User: The target is a DUF2917 domain-containing protein from Andreprevotia, possibly just one domain of it: MLNDQQHLNIPEQLQALPCGRVVVLPANAQVNVHAGLLWITDDGDQDIVLAAGNSHRGQGRMLAEALEPALFDVDRPDATPVAG

The starting design is an antibody Fv: VH: EVKLEESGGGLVQAGGSMKLSCVASGFSFKDYNMNWVRQSPEKGLEWVAEIQQKLLNYATHYAESVKGRFSISRDDSRSTVYLQMNNLRAEDTGIYYCTRESEEVFGIMDYWGQGTSVTVSS VL: DIVLTQSPASLAVSPGQRATISCRPSESNSFAGLGYVNWFQQKPGQPPKLLIYAASRLNSGVPARFTGSGSGTDFSLNIHPMEEDDIAMYFCQQGLGDHFTFGGGTKLEIK

A model of the two together, with the target as the first chain:
Amino acid sequence: MLNDQQHLNIPEQLQALPCGRVVVLPANAQVNVHAGLLWITDDGDQDIVLAAGNSHRGQGRMLAEALEPALFDVDRPDATPVAG
Amino acid sequence: EVKLEESGGGLVQAGGSMKLSCVASGFSFKDYNMNWVRQSPEKGLEWVAEIQQKLLNYATHYAESVKGRFSISRDDSRSTVYLQMNNLRAEDTGIYYCTRESEEVFGIMDYWGQGTSVTVSS
Amino acid sequence: DIVLTQSPASLAVSPGQRATISCRPSESNSFAGLGYVNWFQQKPGQPPKLLIYAASRLNSGVPARFTGSGSGTDFSLNIHPMEEDDIAMYFCQQGLGDHFTFGGGTKLEIK
Repeated sequence: MLNDQQHLNIPEQLQALPCGRVVVLPANAQVNVHAGLLWITDDGDQDIVLAAGNSHRGQGRMLAEALEPALFDVDRPDATPVAG
Repeated sequence: EVKLEESGGGLVQAGGSMKLSCVASGFSFKDYNMNWVRQSPEKGLEWVAEIQQKLLNYATHYAESVKGRFSISRDDSRSTVYLQMNNLRAEDTGIYYCTRESEEVFGIMDYWGQGTSVTVSS
Repeated sequence: DIVLTQSPASLAVSPGQRATISCRPSESNSFAGLGYVNWFQQKPGQPPKLLIYAASRLNSGVPARFTGSGSGTDFSLNIHPMEEDDIAMYFCQQGLGDHFTFGGGTKLEIK
């Protein structure tokens, strides 16, 4: 899913994760699930299960495990300083 | 720049053992999953083993053809991944590459070393 | 394991023309219709080098004359215009199954 409304064009990377696979996701990024079931753990001491259509922005580091084969994208935090 | 340098290959008799090393530089080694992939004229490219980063508890996975005979390990303080190969067979002959998994797009081997040659004589 | 069948095994193409290499996974289509096929180039005496990931996305530093396409069980790598520097082996690879697997390779030659 691409949600470039007005501002920054950080390309979304559509990813597939097989059942049982765990990955480390970028800190403070938003995860948008398109299919399947993704179990997210972040530094905010939360365990969150995301189904299709759901999103989560993590606190700090995130681990993601596919409980079912999952399709998702990741919106990275804007790395460009705004103070310009 | 990312660099991966394999070593430890050579000639070994069937049934023997050999340990390969791969020294990494140019990236934060501890934050990446690492793989071994081998290549032979008969079988082409064949994934061998994976070891995941510390945050994923250094989990390991093996191709069925090597399970029980090969052991992958890593030393993050030396930025090095190893492959211990035991009970070697002629079909293990090939060039062994160390590869890095991308952290940006899951499942991608984005950098490869030059490879080290392993020959298992019968 | 998912078997990747590449065709042709060997292909000769004149400079400036189009080369097309096919990769057909034995399974792919049980996962939201999306397959992840990556493409690697391997020149003689060198390790494989990533060209295309996630079927159609160009890796950094790869010339735009390389394009990837396909979905399900039918993927292709297209090179246009063909240049002499493109003489190499080409491999497809996938990581959606339990383990990573590679296609058998396609040798691309001049003429």

How does it sit?

Expert: VH E50 and VH E101 form salt bridges with the target's R21, while VH F106 lies against L17, P18, R21 and V23. CDR-H2 covers the strand bearing V22 and V24, and CDR-L1 covers A16 and P69 to L71. Numbering is sequential along each chain, and residues without a VH or VL label are the target's. All structures and binding effects here are computed predictions, not measurements.

User: What happens in the first trial, VH N33F with VH E101D?

Expert: VH N33, in CDR-H1, grazes R21, which VH E101 in CDR-H3 pairs with. The variant is less likely to bind, by the model, and has no reliable pose. A shorter acid or a bulky ring may disturb the arginine's surroundings. The starting design remains the template, the best so far.

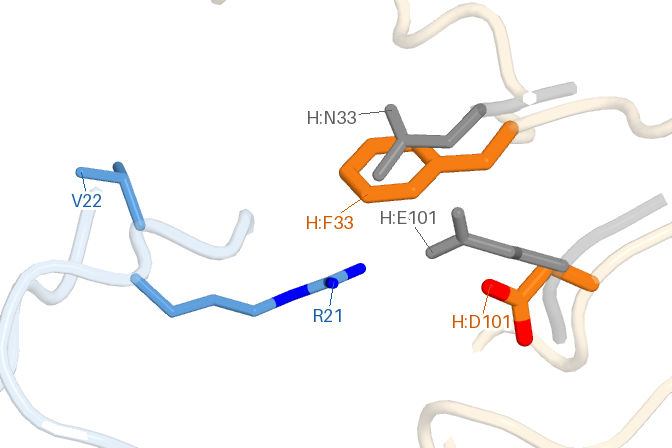
VH E101D and VH N33F near R21 and V22, with old side chains gray, new ones orange and target residues blue. In every panel, a dashed line is a polar contact in that particular model; some don't hold up in repeat predictions, and the text doesn't count them.

User: What about VL F31M and VL L96K?

Expert: VL F31, in CDR-L1, touches A16, P69 and A70; VL L96, in CDR-L3, brushes P18. The modelled interface is about as good as before, so neither is kept. In a shifted pose, methionine retains A16 and P69, lysine finds no lasting partner, and VL D98 pairs with R21, perhaps offsetting the losses.

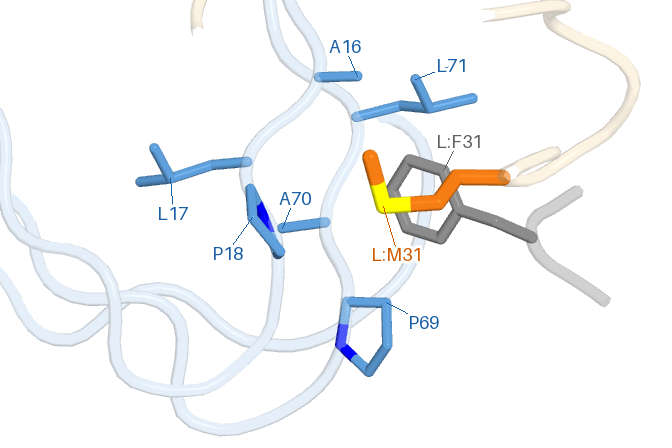
VL F31M beside A16, P69 and A70.

User: And VL Y53R with VL G97N?

Expert: Neither framework VL Y53 nor VL G97 in CDR-L3 holds the target. Predicted binding is essentially unchanged, and the template stays. Arginine makes no steady contact and asparagine only skims P18. VL D98 again pairs with R21, without evident benefit.

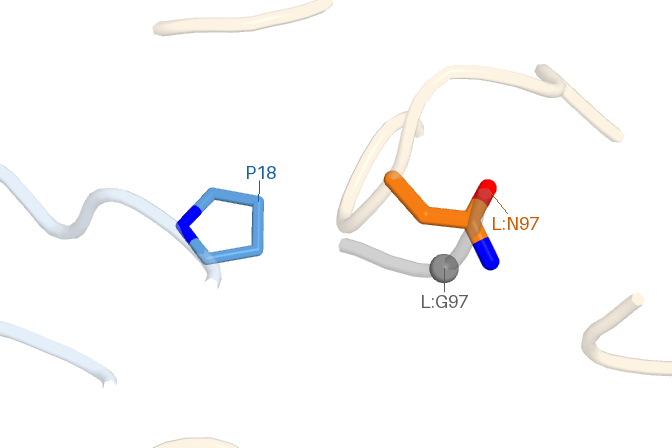
VL G97N near P18, with the old binder laid onto the new pose.

User: How do VH F106Y and VL L96I fare?

Expert: VH F106, in CDR-H3, meets L17, P18, R21 and V23, and VL L96 brushes P18. The variant is about as likely to bind, by the model, and is not adopted. Tyrosine keeps all but V23, while isoleucine reaches A16. Both preserve much of the original chemistry, which may explain the tolerance.

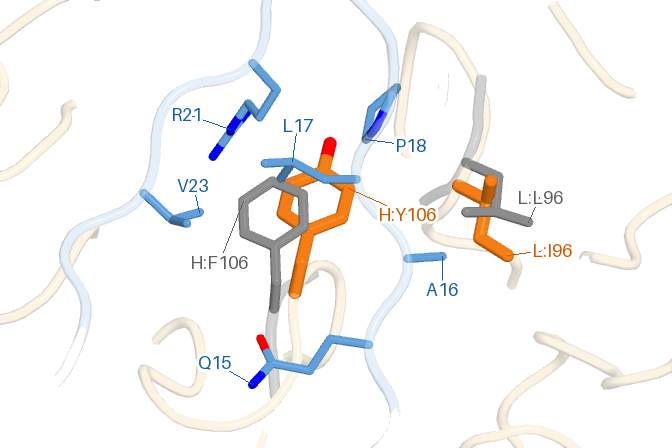
VH F106Y and VL L96I among A16, L17, P18, R21 and V23.

User: What of VH E104F with VL D98N?

Expert: VH E104, in CDR-H3, has a backbone hydrogen bond with Q15; VL D98, in CDR-L3, has no stable partner. This design is expected to be a much stronger binder and becomes the template. Phenylalanine lies across V24, L25 and P26, asparagine hydrogen-bonds to R21, and VH V105 gains Q15. A ring plausibly suits that nonpolar patch better than an acid, though either substitution could contribute.

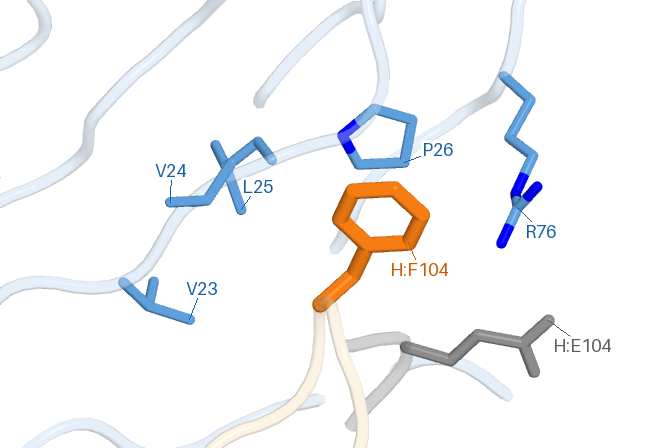
VH E104F by V24, L25 and P26, with the old binder laid onto the new pose.

User: Suppose VH F104 and VL F31 both become leucine: VH F104L, VL F31L?

Expert: The VH ring covers V24 to P26, and the VL ring now touches A16, L17, P18 and P69. The modelled interface deteriorates sharply, so both rings stay. VL L31 keeps those partners, but VH L104 retains only P26, alongside a backbone hydrogen bond with Q15. Leucine may be too small to span the patch.

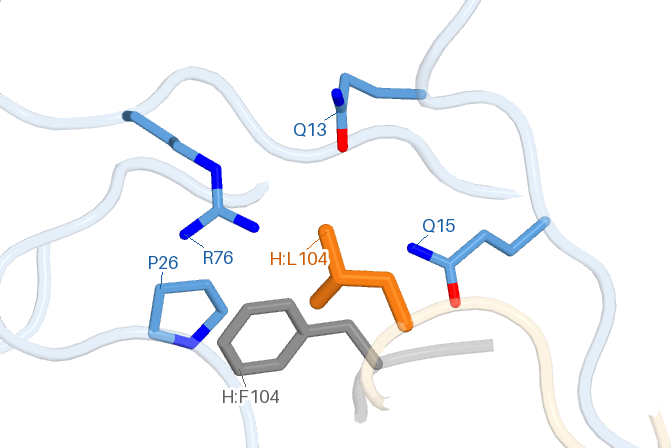
VH F104L near Q15 and P26, with the old binder laid onto the new pose.

User: What do VH V105Y and VL Y36F do?

Expert: VH V105, in CDR-H3, rests on Q15, and VL Y36, in CDR-L1, on A16. The modelled interface improves, making this the new template. VH Y105 spans Q13 and Q15, VL F36 meets Q15, A16 and L71, and VL L34 gains A35, P69 and A70. Broader packing probably outweighs the lost contacts of VL R57 with E12 and VL F31 with P69.

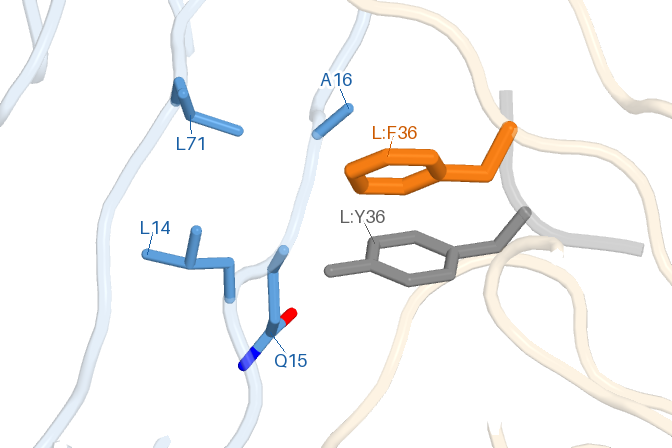
VL Y36F beside Q15, A16 and L71.

User: How about VH G107P with VH I108V?

Expert: Neither CDR-H3 residue has a steady hold on the target. The variant is far less likely to bind, by the model, and is dropped. Proline grazes R21, valine stays clear, and the binder moves, costing VH F104 its contacts with Q15 and V24. Proline's rigid backbone may distort the loop.

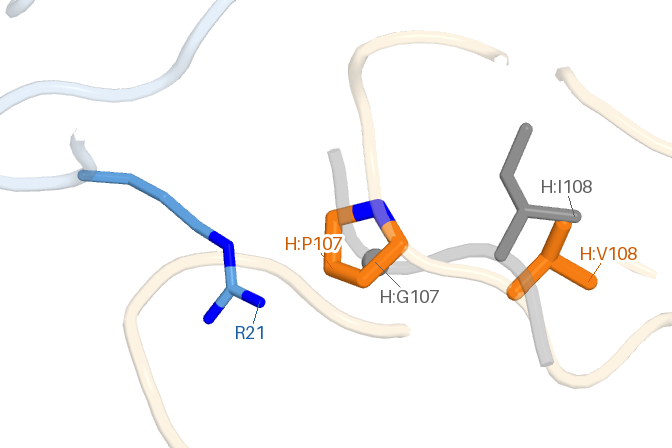
VH G107P and VH I108V near R21.

User: And VH S102N with VL N29L?

Expert: These sit in CDR-H3 and CDR-L1, without regular target contact. A weaker binder is expected, so the template stands. The new asparagine just reaches I10 and leucine finds no partner, while VL F31 trades A16 and L17 for A35 and P69. The effect may be indirect; the new side chains' contacts don't explain it.

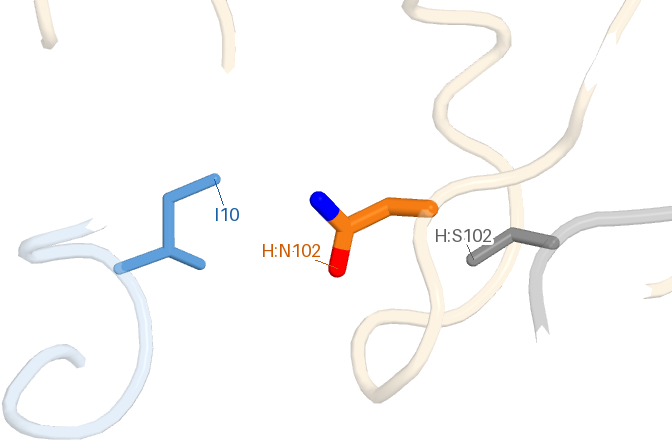
VH S102N near I10.

User: What if VH G107P comes with VL A32I?

Expert: VH G107 has no lasting contact, and VL A32, in CDR-L1, touches P69. The modelled interface deteriorates greatly, and the pair is discarded. Proline presses on R21, isoleucine loses P69, and in the altered pose VH F104 leaves V24 and L25. Both proline variants displace that ring, suggesting the glycine matters, though neither isolates it.

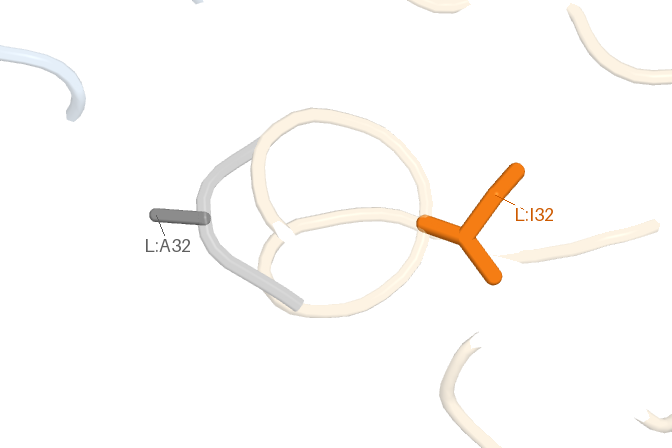
VL A32I, with the old binder laid onto the new pose and no target residue near enough to draw.

User: What comes of VL G35L and VL F100W?

Expert: VL G35, in CDR-L1, skims A16, and VL F100, in CDR-L3, skims R21. The result is expected to be a much weaker binder and is set aside. Leucine loses A16 and tryptophan still only brushes R21. VL A32 loses P69 and VL L34 loses A35, so added bulk may unsettle CDR-L1.

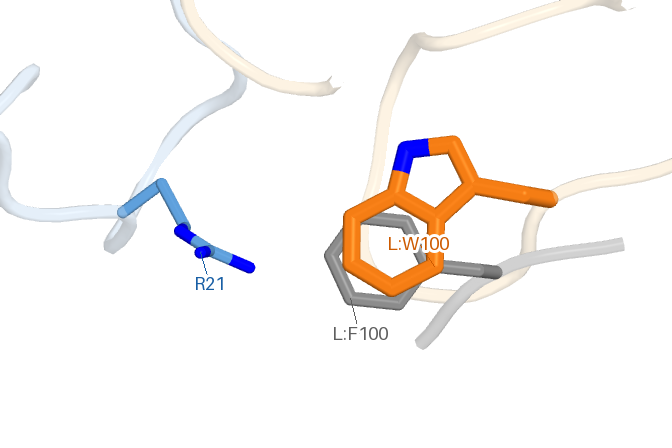
VL F100W near R21.

User: How about VH F104W and VL F31Y?

Expert: VH F104 covers V24 to P26, with a backbone hydrogen bond to Q15; VL F31 touches A16 to P18. Binding is far less likely, by the model, and neither is retained. The pose changes: tryptophan keeps Q15 and P26 only, while tyrosine moves to A35, G36, P69 and L71, hydrogen-bonding to the G36 backbone. The larger rings may not fit the original sites.

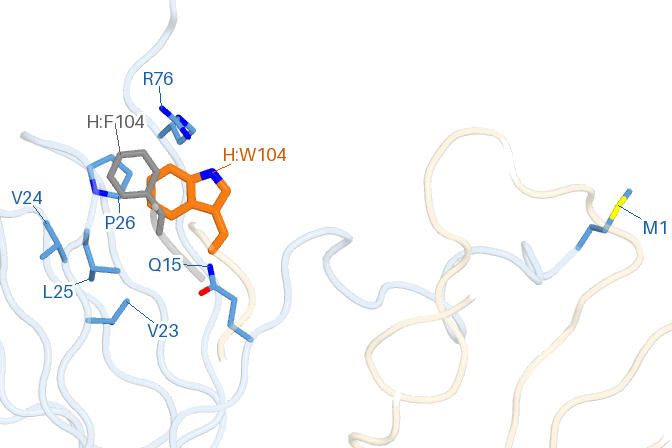
VH F104W near Q15, V24, L25 and P26.

User: And VH L55I with VH F106L?

Expert: VH L55, in CDR-H2, touches V24 and R61; VH F106 touches L17, P18 and R21. The modelled interface deteriorates severely, leaving the template in place. As the binder repositions, isoleucine exchanges V24 for L63, and leucine keeps only R21. Since tyrosine held L17 and P18 earlier, reaching them may require a ring.

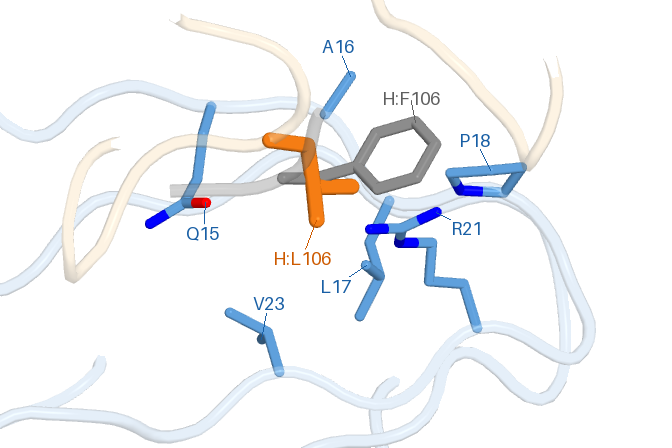
VH F106L near L17, P18 and R21.

User: What about VH F104Y with VL L34F?

Expert: VH F104 holds Q15 and V24 to P26, while VL L34, in CDR-L1, nestles among A35, P69, A70 and L71. This is expected to be a weaker binder, so it is not kept. Tyrosine preserves its contacts and adds R76, but VL F34 retains only L71 in a shifted pose. Poor fit of that ring is a plausible cause.

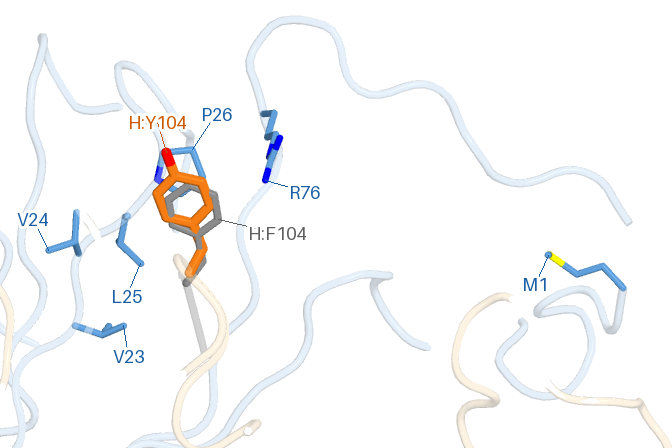
VH F104Y beside V24, L25, P26 and R76.

User: How do VH F104I and VL F36M compare?

Expert: The VH ring covers V24 to P26; the VL ring meets Q15, A16 and L71. The variant is much less likely to bind, by the model, and both rings remain. The binder moves, isoleucine keeps just the backbone bond with Q15, and methionine just A16. Hydrophobicity without a flat ring seems insufficient.

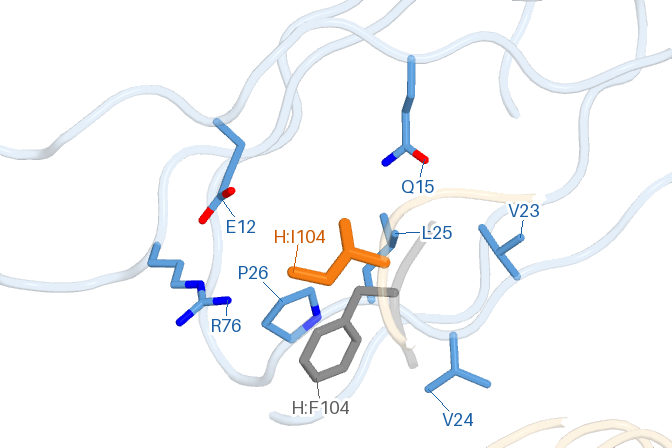
VH F104I near Q15, V24, L25 and P26.

User: And VH E50D with VL F36V?

Expert: VH E50, in CDR-H2, pairs with R21, and VL F36 meets Q15, A16 and L71. The modelled interface deteriorates, so the template holds. Aspartate keeps its salt bridge, but VH E101 loses its own, and valine falls out of contact. Shortening either side chain could be responsible.

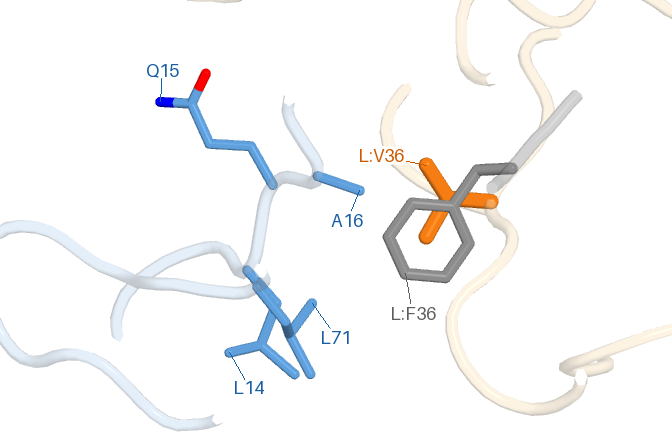
VL F36V near Q15, A16 and L71.

User: What happens with VH L55E and VH F104Y?

Expert: VH L55 touches V24 and R61; VH F104 holds Q15 and V24 to P26. A weaker binder is expected, and neither carries forward. Glutamate forms a salt bridge with R61 but gives up V24, while tyrosine keeps the patch but loses Q15. An exposed charge pair may not repay the lost packing, although tyrosine could share the cost.

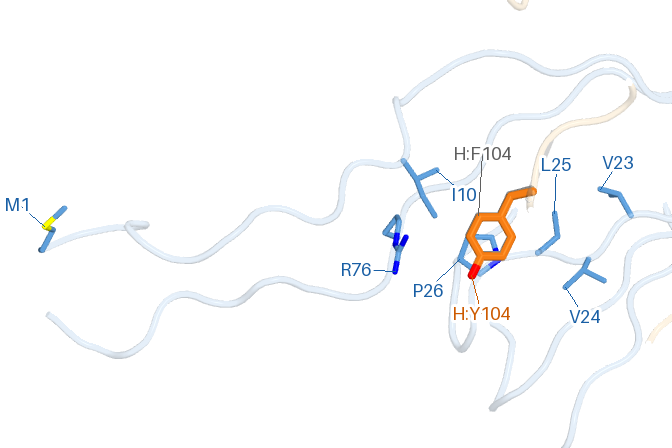
VH F104Y by V24, L25 and P26.

User: And VL F31L with VL G35R?

Expert: VL F31 lies along A16 to P18, and VL G35 skims A16. The design is less likely to bind, by the model, and is passed over. Leucine touches only P69, and arginine merely brushes A16 and P18. Leucine kept its partners in an earlier trial, so the bulky arginine may be crowding the loop.

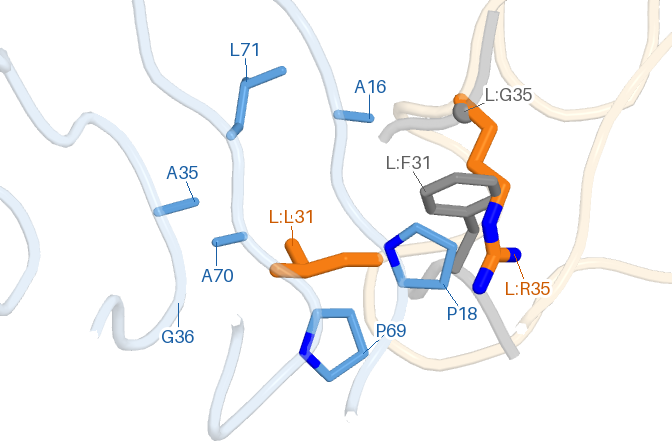
VL F31L and VL G35R near A16, P18 and P69, with the old binder laid onto the new pose.

User: Which design is best overall?

Expert: The one carrying VH E104F, VH V105Y, VL Y36F and VL D98N. Its predicted interface is confident, and it is expected to be a much stronger binder than the start: VH: EVKLEESGGGLVQAGGSMKLSCVASGFSFKDYNMNWVRQSPEKGLEWVAEIQQKLLNYATHYAESVKGRFSISRDDSRSTVYLQMNNLRAEDTGIYYCTRESEFYFGIMDYWGQGTSVTVSS VL: DIVLTQSPASLAVSPGQRATISCRPSESNSFAGLGFVNWFQQKPGQPPKLLIYAASRLNSGVPARFTGSGSGTDFSLNIHPMEEDDIAMYFCQQGLGNHFTFGGGTKLEIK

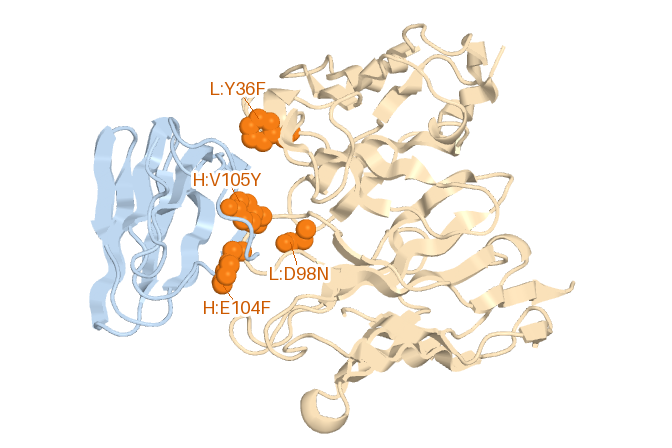
The final complex, with the target pale blue, the binder pale orange and side chains that differ from the start as orange spheres.

User: So what does this target want?

Expert: The predictions favor aromatic rings over its nonpolar surface: phenylalanine at VH 104 for V24 to P26, phenylalanine or possibly tyrosine at VH 106 for L17 and P18, tyrosine at VH 105 for Q13 and Q15, and phenylalanines at VL 31 and VL 36 around A16. Leucines suit VH 55 and VH 56 on V24, and VL 34 near P69 to L71. R21 is best met by VH E50, VH E101 and VL N98.

Substitutions came in pairs, so individual effects are inferred. Still, the predictions argue against shortening those glutamates, putting aliphatic residues or tryptophan at VH 104, placing proline at VH 107, enlarging VL A32 or VL G35, and trading nonpolar packing for a surface salt bridge.